# Substitutions in a nanobody against a Sophophora MD-2-related lipid-recognition domain-containing protein

Target: MKTLTLGFQFIFLISLESTRAKVFRVSRMTCQTLDSSLCHFKTCKVVHKENGRAALYFNEVIHYNKPIDDVILNLGVFKISKNRRFQFVNETLDFCAVSRQFATGIFGFVMAPILNISNINFSCPIQQSNIVFDGFIIDENTLKEIPIPNGVYMFNIRAAYMKKWATDVKIYASRVEKYS

Starting nanobody, numbered sequentially along the chain: QVQLVESGGGPVEAGGSLRLSCAASGRTLWIVRLAWFRQAPGKEREFLSVLKWLQGTTSIADSVKGRFTMSRDPAKITVYLQMNGLKPEDTAVYYCAALGFFQQQNELDPEYYADWGQGTQVTVSS

The predicted pose of the binder on its target:
Amino acid sequence: MKTLTLGFQFIFLISLESTRAKVFRVSRMTCQTLDSSLCHFKTCKVVHKENGRAALYFNEVIHYNKPIDDVILNLGVFKISKNRRFQFVNETLDFCAVSRQFATGIFGFVMAPILNISNINFSCPIQQSNIVFDGFIIDENTLKEIPIPNGVYMFNIRAAYMKKWATDVKIYASRVEKYS
Amino acid sequence: QVQLVESGGGPVEAGGSLRLSCAASGRTLWIVRLAWFRQAPGKEREFLSVLKWLQGTTSIADSVKGRFTMSRDPAKITVYLQMNGLKPEDTAVYYCAALGFFQQQNELDPEYYADWGQGTQVTVSS
């Protein structure tokens, strides 16, 4: 049994290394209206939970009276150091085209946990008068495979409705080891 | 880890055409760029074209504009390089490369691409 005990201790050490998965700890979210004729925010807040988890609350009121079938998203990721931010991701995409074509890819992976806690049908045209996330908790396991170093980051989501920039949402988060 | 497999290379006479394919598999969730580069003997890798995977749009290097076009099949995570009007100076190994969403985005520079195919030889005889 000594050999199995040593093997078990080795497996435990390997398991401990495996559980040092990296996660994001959200610290802050800001929501800016860029065109008050298109939208405004009723709610934009982070509620911090035990063990560093955070619940995101978001309510965007849409003023456009027709279905919205032209939605452009600009997705930015910035590395934050002391007095500087460095943008290393800048992706602009057609939300309606991507959501139809890549339902099982990155769009589906990101959207699946959100569907249960939002009023978003994620089909176009957008017909809701509000976009609401009610207590969305970013699951540590959902984001563990993202291959970026530890540090402080800002995720910037900008949306244009019908070719006019409407919103600028910023989410500040730290990339950390799960047990640190 | 993204695995990239090129195919469709081979010998071709000057003025001829080839269509190269590159199929991606493995951890493809985060791919945002698929690109073609080539390398002639004794030269550095040269950018030819890039497809923005989510957007479906392409950019083509000036040196091959009008002769080469790039396209995709989203269902198979596959990109193509249609090469027309081939010339002896097009003789090279052609490489497919992938760039992920969280990588620093300088899509023209081969040093920024993490995943590469093994290449397919194109030889244009005069």
């Amino acid at each position: 049994m000594k050999t199995l005990t040593l093997g078990f201790q080795f497996i435990f050490l390997i398991s401990l290394e495996s559980t040092r998965a990296k996660v994001f700890r959200v610290s802050r979210m800001t929501c800016q209206t860029l065109d008050s004729s298109l939208c405004h925010f009723k709610t934009c807040k982070v509620v911090h939970k035990e063990n560093g988890r955070a619940a995101l609350y978001f309510n965007e009121v849409i003023h456009y009276n027709k279905p919205i079938d032209d939605v452009i998203l600009n997705l930015g990721v910035f590395k934050i150091s002391k007095n500087r931010r460095f943008q290393f991701v800048n992706e602009t995409l057609d939300f309606c085209a991507v959501s139809r074509q890549f339902a099982t890819g990155i769009f589906g992976f990101v959207m699946a946990p959100i569907l249960n806690i939002s009023n978003i049908n994620f089909s176009c045209p957008i017909q809701q008068s509000n976009i609401v996330f009610d207590g969305f908790i970013i699951d540590e396991n959902t984001l563990k495979e993202i291959p970026i170093p530890n540090g402080v980051y800002m995720f910037n989501i900008r949306a244009a409705y019908m070719k006019k920039w409407a919103t600028d949402v910023k989410i500040y988060a730290s990339r950390v080891e799960k047990y640190s | 880890q993204v695995q990239l497999v090129e195919s469709g290379g081979g010998p071709v006479e000057a003025g001829g055409s080839l269509r190269l394919s590159c199929a991606a598999s493995g951890r493809t969730l985060w791919i945002v760029r698929l690109a073609w580069f080539r390398q002639a003997p004794g030269k550095e890798r040269e950018f030819l074209s890039v497809l923005k995977w989510l957007q479906g749009t392409t950019s083509i290097a000036d040196s091959v504009k009008g002769r080469f076009t790039m396209s995709r099949d989203p269902a198979k995570i596959t990109v193509y390089l249609q090469m027309n009007g081939l010339k002896p100076e097009d003789t090279a190994v052609y490489y497919c490369a992938a760039l992920g969403f969280f990588q620093q985005q300088n899509e023209l520079d081969p040093e920024y691409y993490a995943d590469w195919g093994q290449g397919t030889q194109v030889t244009v005889s005069s």

All structures and binding changes here come from computational prediction, not measurement.

## Trial 1: L29Y + F102L

The binder's L29 (CDR1) rests on target I106 and F109, and its F102 (CDR3) on target I146 and I148. Is L29Y + F102L likely to reinforce the interaction?

Prediction: No, it is likely undermined severely. No reliable pose emerges. Leucine may cover less of the isoleucine patch, but either substitution could be responsible.

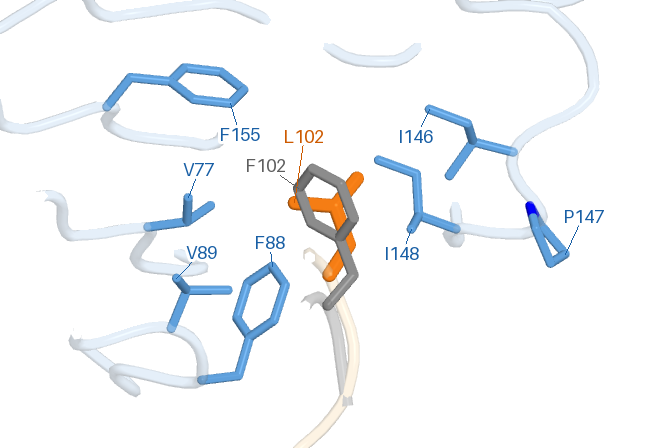
Binder F102L near target I146 and I148, with the old side chain gray, the new one orange and target residues blue. In every panel, a dashed line is a polar contact in that particular model; the discussion ignores those that don't recur across predictions.

## Trial 2: R27Y + L54I

Binder R27 (CDR1) grazes target E145, while L54 (CDR2) lies against target F102 and I106. Keep R27Y + L54I, cut it, or stay indifferent?

Prediction: Cut; modelled binding worsens sharply. The binder has no dependable placement, and the effects of losing a charge and reshaping the leucine cannot be separated.

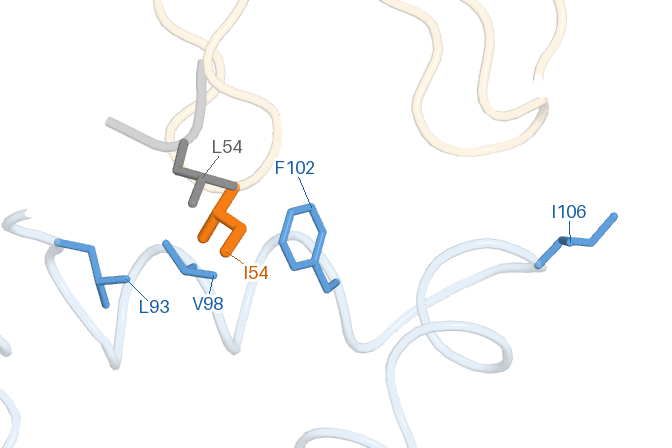
Binder L54I beside target F102 and I106.

## Trial 3: V32S + L108G

Binder V32 (CDR1) only brushes target E91, and L108 (CDR3) makes no lasting contact. Does V32S + L108G gain or lose affinity?

Prediction: It loses affinity. The substituted positions touch the target much as before. Elsewhere, binder W53 gains a hydrogen bond to target T104, and L54 and Q55 reach target L93. However, binder L29 leaves target I106 and binder F101 leaves target L75, suggesting that the loops settle less favorably.

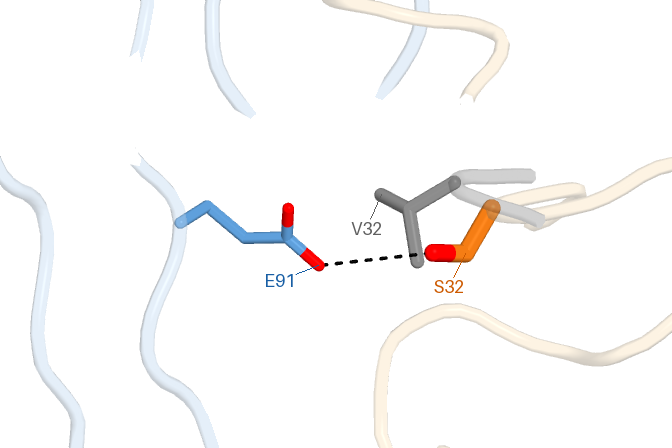
Binder V32S beside target E91.

## Trial 4: Q55L

Binder Q55 (CDR2) hydrogen-bonds to target E91 and the backbone of T92. Is Q55L likely to strengthen the interaction?

Prediction: No, it is likely much weakened. The pose becomes uncertain. Leucine's side chain can make neither hydrogen bond, which probably removes an anchor on this target strand.

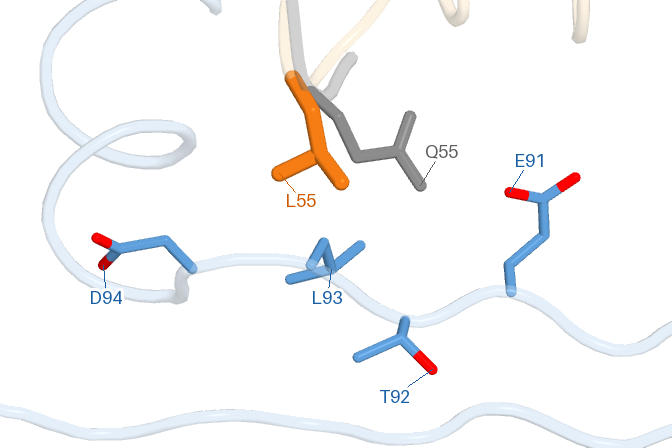
Binder Q55L, overlaid on the parent's pose, near target E91 and T92.

## Trial 5: L29I + R33S

Binder L29 contacts target I106 and F109, and R33 (CDR1) forms a salt bridge with target E91. What is the call on L29I + R33S?

Prediction: Cut; computed binding is far worse. No convincing complex forms. Serine is short and uncharged, so losing the salt bridge is a plausible cause, though L29I may contribute.

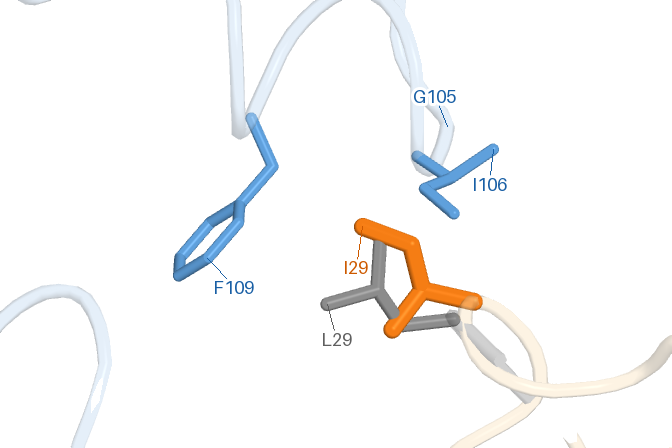
Binder L29I, overlaid on the parent's pose, near target I106 and F109.

## Trial 6: L29F + L54Y

Both binder leucines touch target I106, with L29 also meeting target F109 and L54 meeting target F102. Does L29F + L54Y raise or lower affinity?

Prediction: It raises affinity, and this variant becomes the parent. Binder F29 only skims target I106, but Y54 lies against target L93, V98 and F102. The broad tyrosine ring may bridge this hydrophobic surface better, although this trial cannot divide the credit.

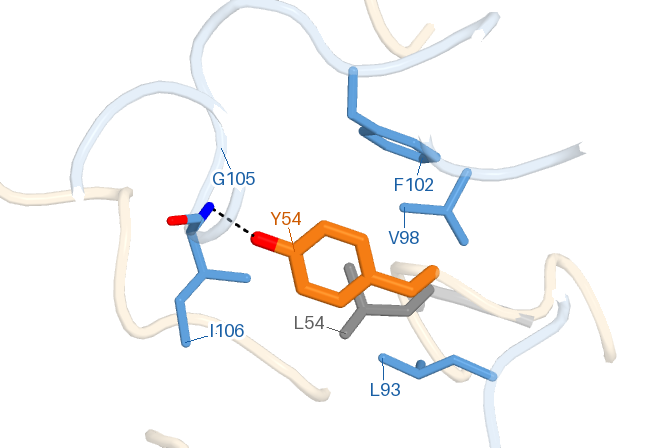
Binder L54Y among target L93, V98 and F102.

## Trial 7: Q104K

Binder Q104 (CDR3) lightly touches target F86 and F88. Is Q104K likely to reinforce the new parent's interaction?

Prediction: No, it is likely undermined badly. Lysine keeps only a faint contact with target F88. A charge may be unwelcome here, but such marginal contacts do not explain so large a loss.

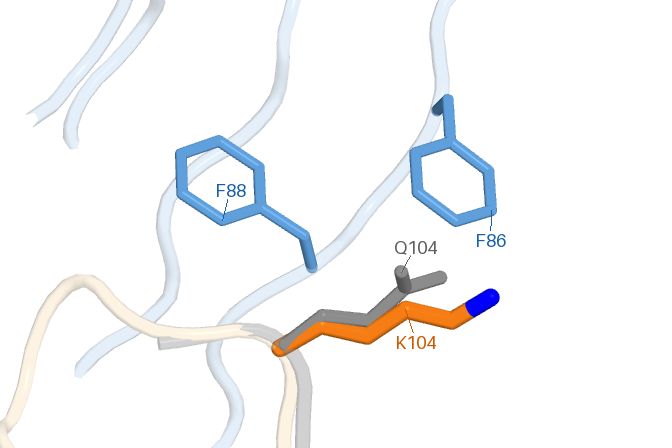
Binder Q104K near target F86 and F88.

## Trial 8: Q55D + Q105N

In the parent, binder Q55 and Q105 (CDR3) both hydrogen-bond to target E91, and Q55 also to the T92 backbone. Is Q55D + Q105N one to keep?

Prediction: Cut it; expected binding falls steeply. The model finds no trustworthy pose. Both replacements are shorter and may not reach their partners, and aspartate could also repel target E91.

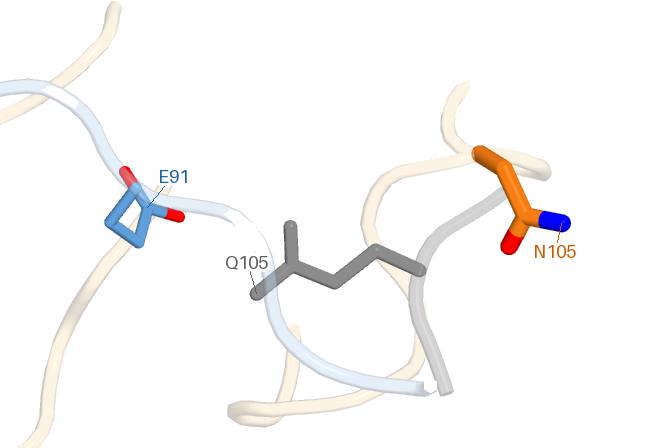
Binder Q105N, overlaid on the parent's pose, beside target E91.

## Trial 9: V32F + F101W

Binder V32 now sits against target E91, while F101 (CDR3) contacts target L75, V77, V89 and E91. Which way does V32F + F101W move affinity?

Prediction: It loses a great deal of affinity. The binder's position is unresolved. Both side chains grow, and either might crowd the target's strands.

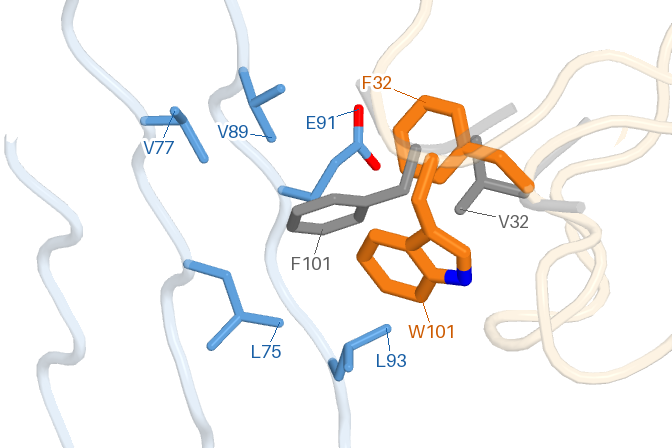
Binder V32F + F101W near target L75, V77, V89 and E91.

## Trial 10: R27L

In the parent, binder R27 forms a salt bridge with target E145. Is R27L likely to reinforce the interaction?

Prediction: Yes, it is likely reinforced, and the new parent carries R27L + L29F + L54Y. Leucine makes no persistent target contact, but binder F29 gains packing against target F107. Exposed salt bridges often contribute little, and giving this one up may let CDR1 settle better on the hydrophobic surface.

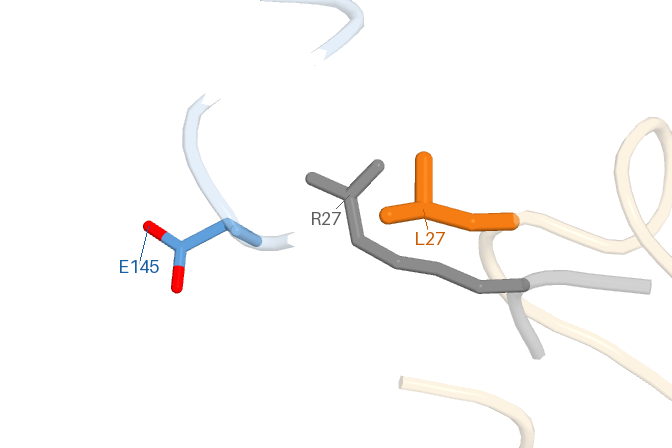
Binder R27L near target E145.

## Trial 11: V32D

Binder V32 leans on target E91. Keep V32D, cut it, or stay indifferent?

Prediction: Cut; modelled binding is much poorer. No credible pose remains. Aspartate puts a negative charge beside the glutamate, probably causing repulsion where valine supplied compact nonpolar packing.

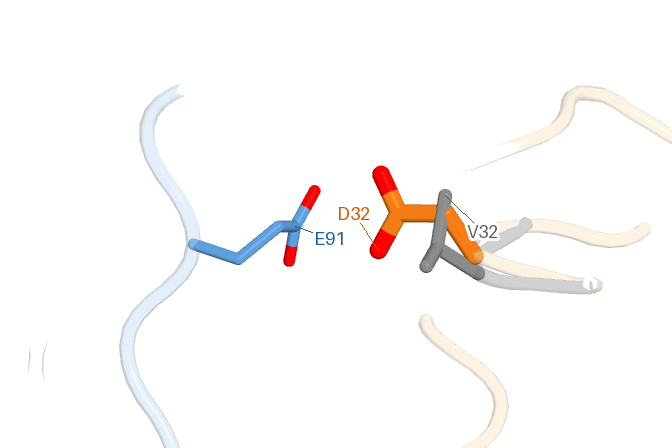
Binder V32D, overlaid on the parent's pose, beside target E91.

## Trial 12: T28S + F29L

Binder T28 (CDR1) grazes target I106, and F29 rests on target F107 and V110. Does T28S + F29L gain or lose affinity?

Prediction: It loses affinity heavily. S28 has no stable contact, and L29 retains target F107 but not V110. Binder V32 also loses its packing on target E91, and framework R72 its packing on target F102. The two smaller side chains may unsettle CDR1, with neither singled out.

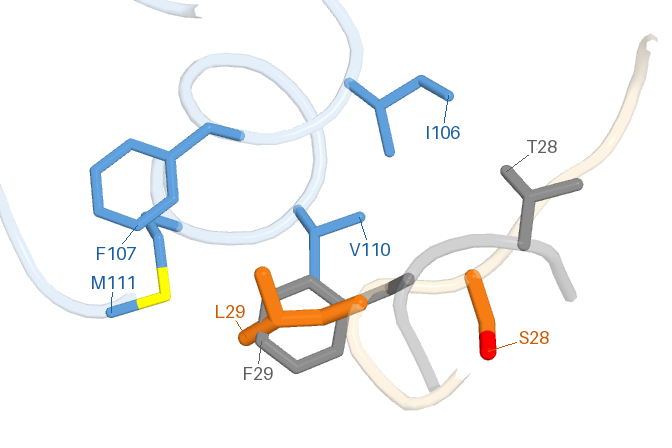
Binder T28S + F29L near target I106, F107 and V110.

## Trial 13: Y54L

Binder Y54 spans target L93, V98, F102 and F107. Is Y54L, a return to the starting residue, likely to strengthen the interaction?

Prediction: No, it is likely weakened greatly. Leucine packs only against target I106. Binder F29 loses target V110, and framework R72 and P74 lose their packing on target F102. This lone substitution suggests that the tyrosine both covers the patch and helps seat the rest of the binder.

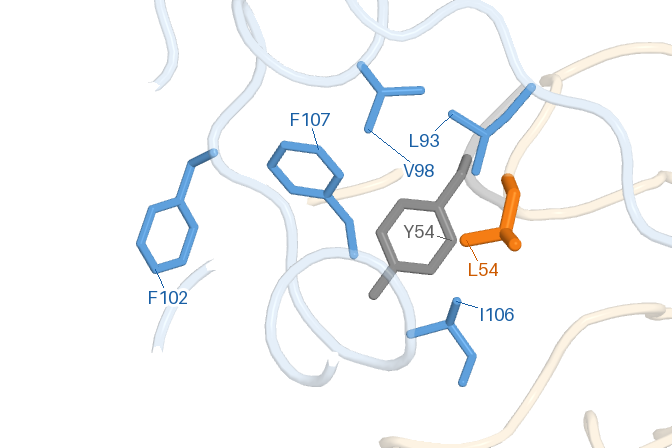
Binder Y54L among target L93, V98, F102, I106 and F107.

## Trial 14: W30F + V32S

Binder W30 (CDR1) lies against target L143 and I146, and V32 against target E91. Should W30F + V32S be kept or cut?

Prediction: Cut; computed binding drops sharply. The complex has no well-supported arrangement. V32S kept a pose in trial 3, hinting that the smaller ring at position 30 matters, but that trial had a different parent and a second substitution.

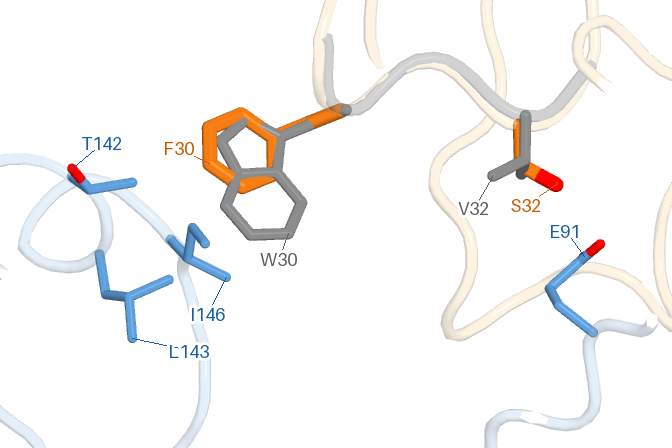
Binder W30F + V32S, overlaid on the parent's pose, near target E91, L143 and I146.

## Trial 15: F29S

Binder F29 covers target F107 and V110. Does F29S have more or less affinity than the parent?

Prediction: It has less. Serine contacts target F109 instead. Binder W30 loses its packing on target L143, V32 on target E91, and R72 on target F102. The ring probably helps hold CDR1 in place. The loss is milder than with T28S + F29L, so side-chain size at position 29 cannot explain both results alone.

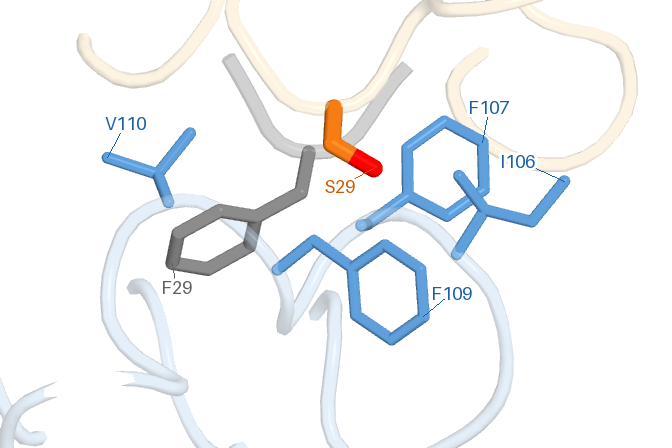
Binder F29S near target F107, F109 and V110.

## Trial 16: W53F + Q103L

Binder W53 (CDR2) rests on target F102, while Q103 (CDR3) has no consistent target contact. Is W53F + Q103L likely to reinforce the interaction?

Prediction: No, it is likely undermined severely. The pose cannot be placed with confidence. A smaller ring may cover target F102 less well, though Q103L could also disturb its loop.

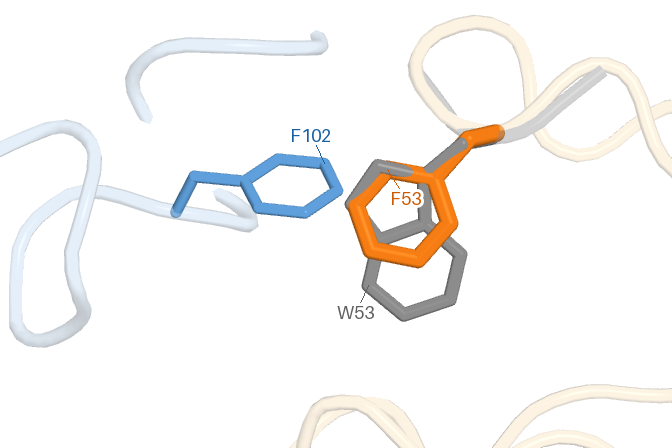
Binder W53F, overlaid on the parent's pose, beside target F102.

## The best design and what the target favors

The best design is R27L + L29F + L54Y, with a confidently modelled interface and better predicted binding than the start.

Final sequence: QVQLVESGGGPVEAGGSLRLSCAASGLTFWIVRLAWFRQAPGKEREFLSVLKWYQGTTSIADSVKGRFTMSRDPAKITVYLQMNGLKPEDTAVYYCAALGFFQQQNELDPEYYADWGQGTQVTVSS

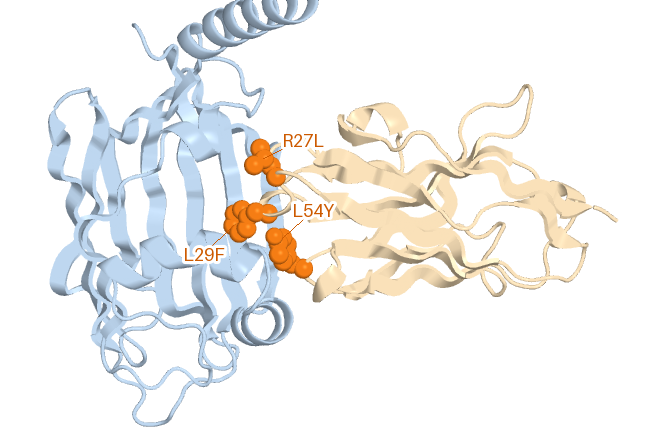
The final complex, with the target pale blue, the binder pale orange and side chains that differ from the start as orange spheres.

The predictions favor aromatic side chains over the target's hydrophobic helical surface. Single substitutions support binder Y54, against target L93, V98, F102 and F107, and binder F29, against target F107 and V110. Binder W53, R72 and P74 also gather around target F102, with R72 hydrogen-bonding to target Q101.

Further rings cover neighboring patches: binder W30 on target L143 and I146, binder F101 on target L75, V77 and V89, and binder F102 on target I146, I148 and F155. These appear worth preserving, although they were changed only in paired substitutions.

At target E91, the predictions favor long polar partners, binder R33 and Q55, with compact V32 alongside. They disfavor an acidic residue nearby, the loss of Q55's hydrogen bonds, shrinking the rings at binder 29 or 54, and lysine at binder 104. The salt bridge to target E145 appears dispensable, with leucine preferred to arginine at binder 27.